# Interface mutations in a minibinder against a Roadblock/LAMTOR2 domain

The binder covered a surface formed by a helix, a neighbouring β-strand and the adjoining loops of a Roadblock/LAMTOR2 domain-containing protein from Flavobacteriaceae. The starting design, a 79-residue minibinder, laid its second strand along that target strand and brought its own helix against the target's. All structures and outcomes described here were computational predictions, and none came from an experiment.

Target sequence: MIDIEQIKADTGANIVIIVDNYGTIINSTETEYVKNFALMTESAFSMCDALLKDMTNNNLEQLIAKSKESLFIANRLDENSIILITTDNLSKFGLLLKHMNSIKNK

Starting binder sequence: MRIEIVMEDGKLIVEVDLDDDEKEAKFKLKVPNTPRSINGGLKLIELISLLAGPNVELKVKPYKDGDYVVFDVVIRKKN

The predicted pose of the binder on its target:
């Protein structure tokens, strides 16, 4: 079982969301204004997965989008779900990445 | 402005750095000429635009290059 509130506490993430392959929120650390974010993020993951398959023959396991002011990481958890994490605290990027790489729902 | 895209080993990493001295970034995104890859390329460009934030202008010019579609992308800071 994945404890998204513990992940948020450990990493300083703003939002931790688990969504299914249709963009439906399975679990979220926030309840307001996250539905459109979850749908947009799942759509981005799915379309980037299709691109990565065509270009490299690999399934997308991790999508990282990074700027100086924001960080978004989305990981494939299993065949039916992805986990989405965002933060504006880039000083913890390495810690967050280490946590995301250890997360499995298998 | 600097934009990096890395695709390898099941990972897609996009980084946008606005602290660079340059006021614009240009790059070409070359994808297979299939509806799936074209849509993925456009979504990737959209993601880059979201990371860059509201203070940039985005221009995208697609063209075909054999079995590929190339997106010529220009992103420019507004001020």
């Amino acid at each position: 079982m994945i404890d998204i509130e513990q992940i948020k506490a450990d990493t300083g993430a703003n939002i931790v969301i688990i969504v299914d392959n249709y963009g439906t929120i399975i679990n979220s650390t926030e309840t307001e204004y996250v539905k459109n974010f979850a749908l947009m993020t799942e759509s981005a993951f799915s379309m980037c997965d299709a691109l990565l398959k065509d270009m490299t023959n690999n399934n997308l396991e991790q999508l990282i989008a990074k700027s100086k002011e924001s960080l978004f990481i989305a990981n494939r958890l299993d065949e039916n779900s992805i986990i989405l994490i965002t933060t504006d605290n880039l000083s913890k990027f390495g810690l967050l990445l280490k946590h995301m790489n250890s997360i499995k729902n298998k | 402005m600097r934009i990096e895209i890395v695709m390898e080993d099941g990972k897609l990493i996009v980084e946008v750095d606005l602290d660079d001295d340059e006021k614009e970034a240009k790059f070409k995104l070359k994808v297979p000429n299939t509806p799936r890859s074209i849509n993925g390329g456009l979504k990737l460009i959209e993601l880059i635009s979201l990371l860059a934030g509201p203070n940039v202008e985005l221009k995208v010019k697609p063209y075909k290059d054999g079995d590929y579609v190339v997106f010529d992308v220009v992103i420019r800071k507004k001020n």

Each trial introduced one or more mutations into the template, meaning the best binder up to that point, and was compared with it.

## The paired strand and the contacts around target D54

Trial 1, E15W/R36Y, sharply reduced predicted binding. In the template, binder E15 formed a salt bridge with target K66, while binder R36 formed another with target D54 and lay against target A50. The variant could not be placed on the target with confidence. Neither aromatic replacement could supply the missing charge, a plausible cause, although the two effects were not separated.

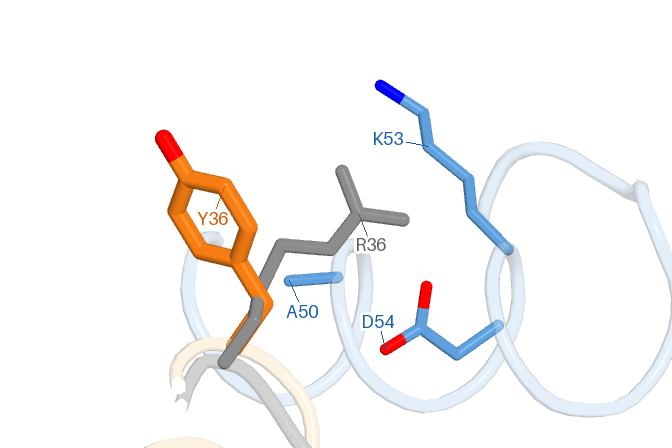
R36Y near target A50, K53 and D54, with the old side chain in gray, the new one in orange and target residues in blue. These views use one predicted model apiece and draw its polar contacts as dashes; the text counts only contacts that most of the models share.

With V14Y/N39R in trial 2, predicted affinity fell steeply. Binder V14 had paired through backbone hydrogen bonds with target I64 and K66, and binder N39 had only grazed target M47. No reliable complex emerged. Tyrosine may have been too large to sit beside the paired strands, but the arginine could also have contributed.

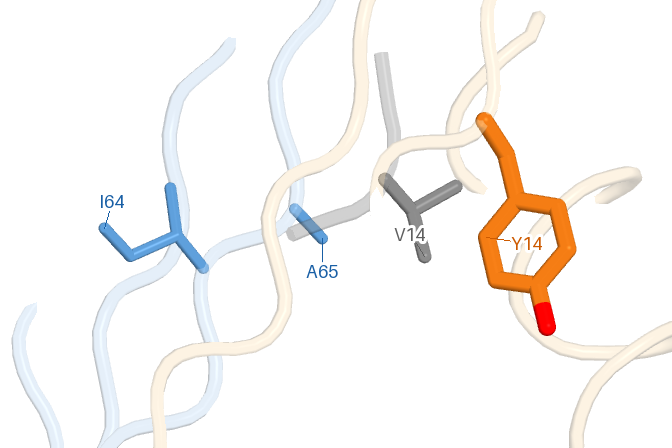
V14Y beside target I64 and A65, with the variant superimposed on the earlier design's pose.

The V16D/P32F/S37Y variant of trial 3 ranked far lower. Originally, binder V16 made a backbone hydrogen bond to target K66, P32 rested on target M55, and S37 hydrogen-bonded to target D54. The variant's binding mode was uncertain. Aspartate is a poor strand former and both aromatic rings needed extra room, so any of the three could have been responsible.

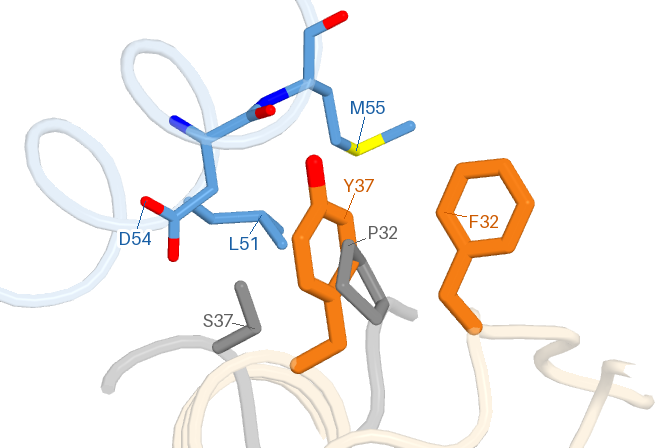
S37Y and P32F with target L51, D54 and M55.

Trial 4 tested V14F alone, and predicted binding was greatly reduced. The backbone pairing of binder V14 with target I64 and K66 gave way to a complex with no dependable geometry. Because phenylalanine can make the same backbone bonds, the side chain was the likely problem: the site appeared to suit a compact, β-branched residue better than a ring.

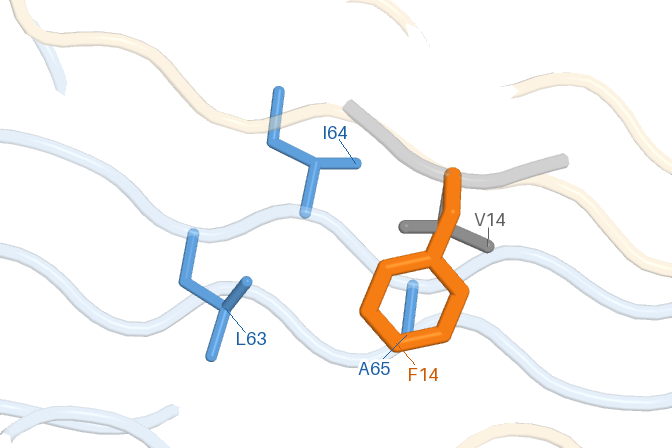
V14F next to target L63, I64 and A65.

## The N terminus, first hairpin and helix

In trial 5, R2P improved predicted binding and was carried into the template. Neither residue at binder position 2 made a lasting contact with the target. Elsewhere, binder D17 came to rest against target K68, and binder P32 and S37 against target D54, while packing was lost between binder D19 and target K68 and between binder L50 and target M40. The effect seemed indirect, and the contacts did not reveal its cause.

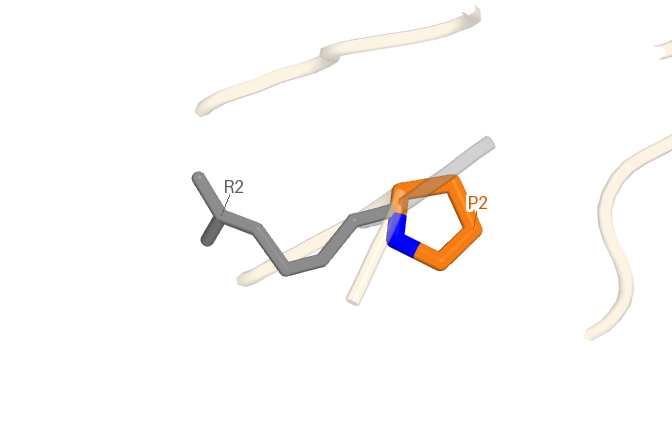
R2P, with no target residue close enough to be drawn.

Predicted affinity dropped heavily in trial 6, with G10K/L12T/L51Y. Binder G10 had made backbone hydrogen bonds to target E61 and Q62. Binder L12 had continued that pairing while touching target C48 and L63, and binder L51 had covered target A65, K66 and S67. The variant had no well-defined placement. Threonine offered less hydrophobic surface and tyrosine demanded more space, but neither was tested separately.

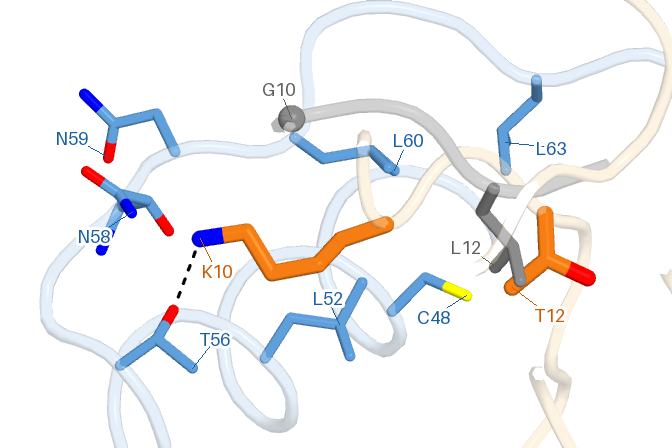
L12T and G10K among target C48, L52, T56, N58, N59, L60 and L63.

Trial 7 combined D9H/K11H/S37D and ranked far below the template. Binder D9 had brushed target N58, and K11 had lightly touched target L52, L60 and Q62, whereas S37 was hydrogen-bonded to target D54. The new arrangement could not be established. An aspartate facing D54 would be expected to repel it, though the histidines could not be excluded as causes.

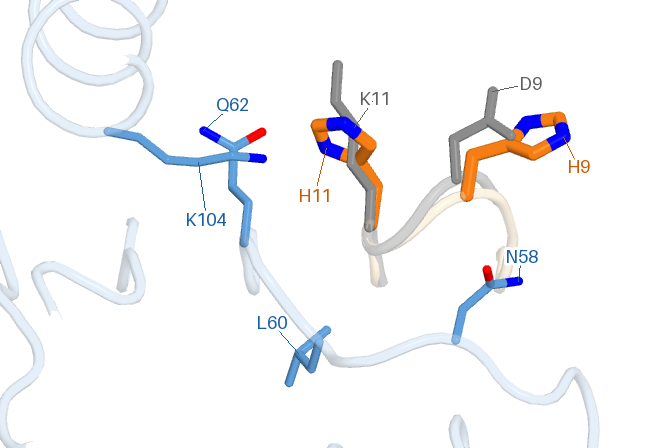
K11H and D9H with target N58, L60, Q62 and K104.

M7N/E15D/L51P, in trial 8, caused a large reduction in predicted binding and left the complex unresolved. Asparagine was a polar substitute for binder M7, which had lain against target L52 and M55. Aspartate kept the charge of binder E15 but had less reach toward target K66. Proline put a helix breaker where binder L51 had met target A65 to S67. Each was a possible liability.

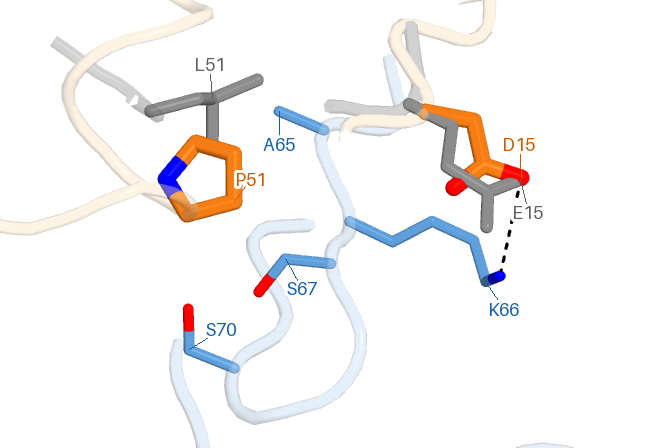
L51P and E15D beside target A65, K66, S67 and S70.

For G10H/V14Q/L44W in trial 9, the fall in predicted affinity was again large. Binder G10 and V14 had both contributed backbone pairing, and binder L44 had only skimmed target L51. No trustworthy model showed what replaced these contacts. Glutamine, like the aromatic residues tried at position 14, was longer than valine and lacked its β-branch, but the accompanying mutations prevented a firm attribution.

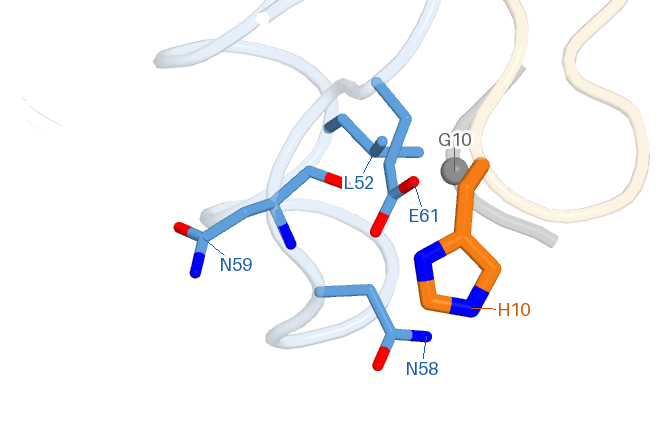
G10H near target L52, N58, N59 and E61.

## The region around target L52 and M55

Trial 10 introduced M7Y, which ranked lower. Binder M7 had contacted target L52 and M55. Tyrosine kept L52 but exchanged M55 for target T56, and binder L50 regained its contact with target M40. The flexible methionine probably fitted this hydrophobic patch better than a rigid ring did.

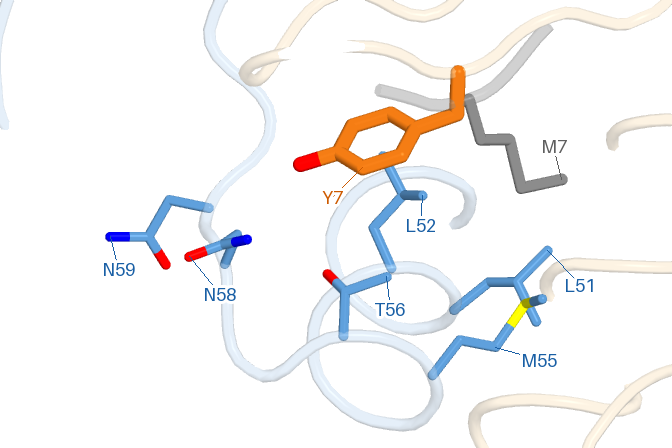
M7Y amid target L51, L52, M55, T56, N58 and N59.

Predicted binding was much reduced by K11M/S37H in trial 11. Binder K11 had been marginal to the interface, while S37 had both touched and hydrogen-bonded to target D54. The variant found no convincing position on the target. Every replacement of S37 so far had been larger than serine and had accompanied a steep fall, suggesting limited room, although none was made alone.

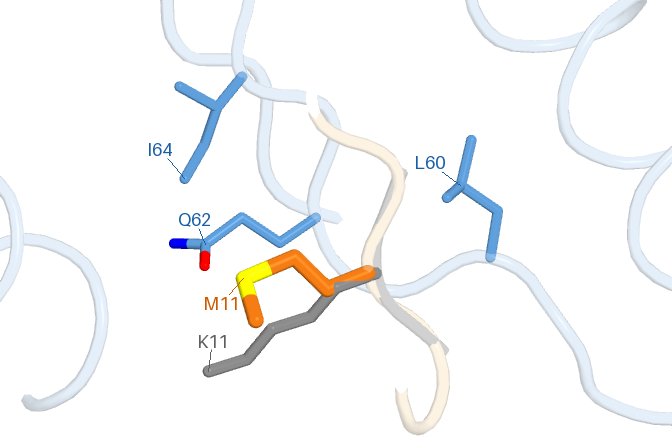
K11M next to target L60, Q62 and I64.

In trial 12, V6E/M7F/G40A ranked far lower, with no clear docking geometry. In the template, binder V6 had no persistent target contact, M7 met target L52 and M55, and G40 just reached target M47 and L51. Since tyrosine at position 7 had preserved a defined complex, the ring might not have been the whole explanation. The new charge in strand 1 or the added methyl group at position 40 could also have mattered.

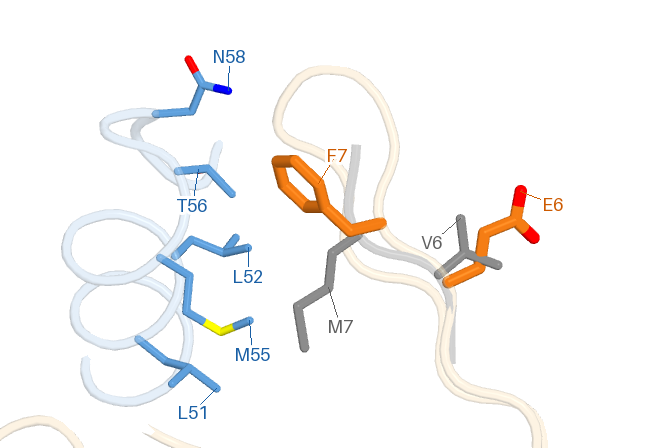
M7F and V6E with target L51, L52, M55, T56 and N58.

## The surface from target C48 to the N58–E61 loop

L12W/K43R, in trial 13, lowered predicted affinity markedly. Tryptophan retained the backbone pairing of binder L12 and its contacts with target C48 and L63. It also reached target L51, L52 and L60 and hydrogen-bonded to the C48 backbone. However, binder M7 lost target L52, and binder D17 lost a salt bridge to target K68. Arginine at binder position 43 kept target M47 but not A44. The indole may have crowded its neighbours, though the arginine's share was unknown.

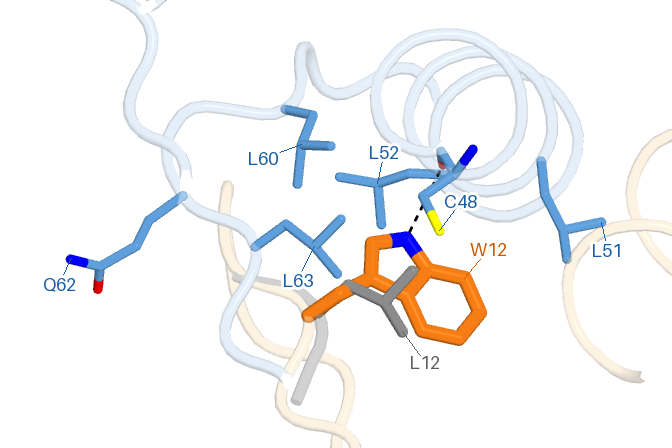
L12W surrounded by target C48, L51, L52, L60, Q62 and L63.

G10H on its own, in trial 14, left predicted binding essentially unchanged, and the template kept its glycine. Histidine preserved the backbone bonds to target E61 and Q62, touched target N58 and E61, and hydrogen-bonded to the backbone of target N59. Binder D9 also gained a backbone hydrogen bond to N58. These additions brought no clear benefit, but the tolerance of histidine pointed to V14Q, L44W or their combination as the likelier trouble in trial 9.

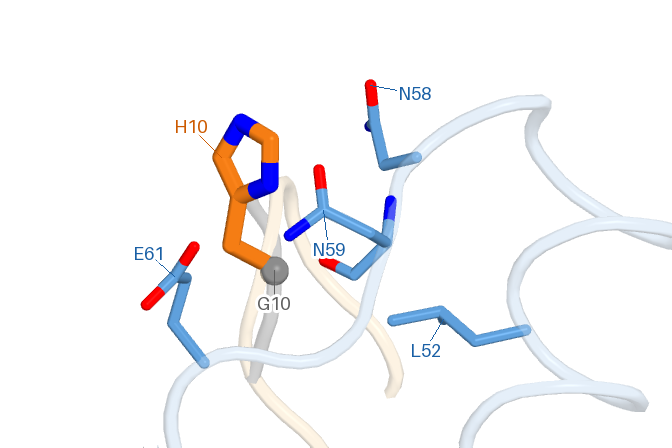
G10H alongside target L52, N58, N59 and E61.

Trial 15, L44F, produced a steep fall in predicted affinity. Where binder L44 had made slight contact with target L51, phenylalanine pressed against target C48. Binder D17 and D19 both lost their salt bridges to target K68, and binder P32 no longer touched target D54. The larger ring may have shifted the binder enough to disturb distant contacts.

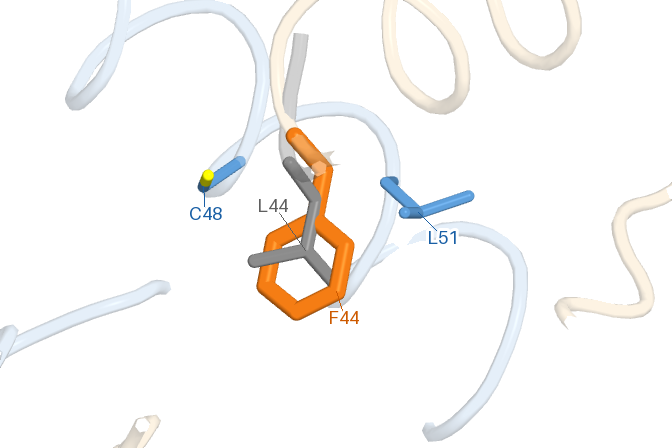
L44F with target C48 and L51.

## The faces of the target strand and helix

With I13F/L18M/T34S in trial 16, predicted affinity rose, and all three mutations entered the template. Binder I13 had touched target I64, and phenylalanine extended this contact to target K66, whose aliphatic stem can lie against a ring. Methionine at binder position 18 kept the backbone hydrogen bond to target K68, and serine at 34 kept the hydrogen bond to target D54. The broader contact at position 13 was a plausible source of the gain, but it was not isolated.

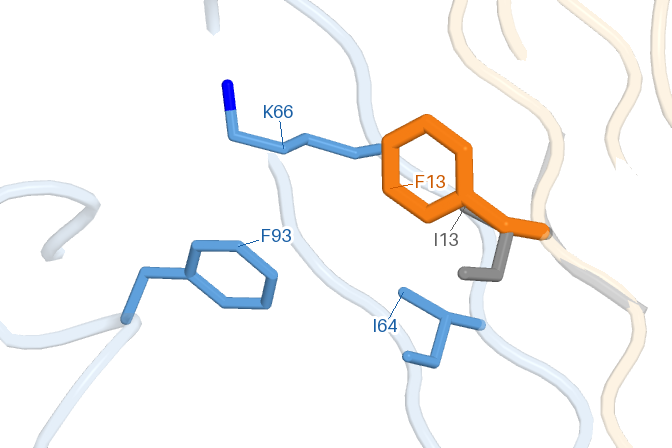
I13F near target I64, K66 and F93.

Trial 17, P32L/K43V, ranked higher and became the template. Leucine at binder position 32 met target D54 and M55, as proline had, and valine at 43 met target A44 and M47, as lysine had. The unchanged partners did not explain the improvement. Hydrophobic side chains may have suited the two methionines better, and valine removed a charge from a nonpolar patch, but the contribution of each remained open.

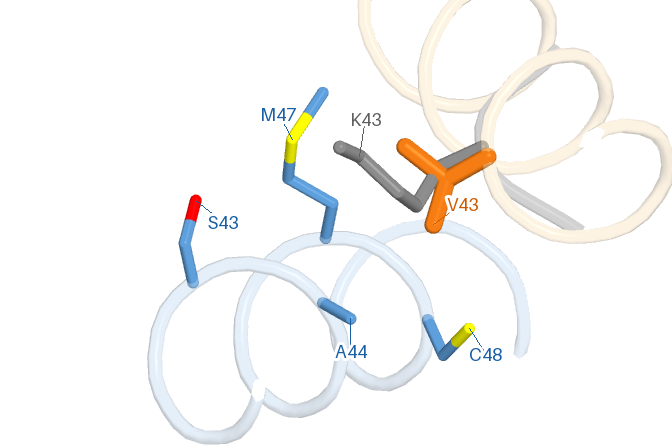
K43V beside target S43, A44, M47 and C48.

## What the target favored

The best design overall came from trial 17 and carried R2P/I13F/L18M/P32L/T34S/K43V. It ranked far above the starting binder, and its interface was predicted with confidence.

Final binder sequence: MPIEIVMEDGKLFVEVDMDDDEKEAKFKLKVLNSPRSINGGLVLIELISLLAGPNVELKVKPYKDGDYVVFDVVIRKKN

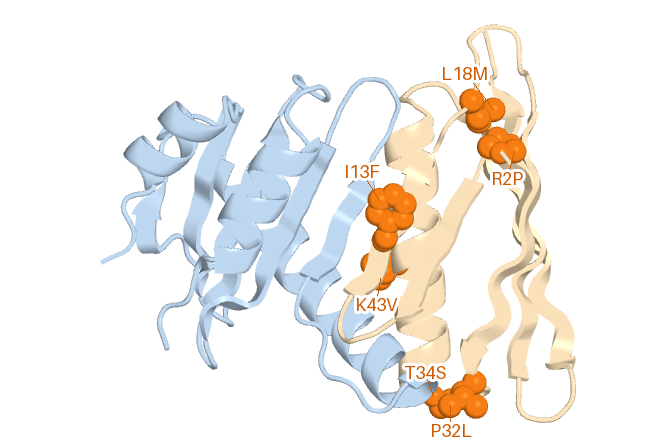
The final complex, with the target in pale blue, the binder in pale orange and side chains that differ from the start as orange spheres.

The predictions favored a binder strand paired with target E61 to K66 through the backbones of positions 10, 12, 14 and 16. Along it, the best design had leucine at 12, compact valine at 14 and phenylalanine at 13, lying across target I64 and K66.

The target's hydrophobic surface was best covered by aliphatic or flexible side chains. Binder M7 met target L51, L52 and M55, with binder V31 and L32 also on this patch. From the binder helix, V43 met target A44 and M47, L44 met C48 and L51, L47 met L63, and L51 met A65 to S67.

Complementary polar groups bordered this core. Binder E15 paired with target K66, and binder D17 and D19 with target K68. Target D54 received a salt bridge from binder R36 and hydrogen bonds from the small serines at 34 and 37.

The predictions argued most directly against aromatic rings at binder positions 14 and 44, and less strongly at 7. Evidence from combined mutations also suggested avoiding tryptophan at 12, larger or acidic residues at 37, proline in the helix and removal of the charges at 15 and 36. Added contacts alone did not ensure better predicted binding, particularly when existing ones were lost.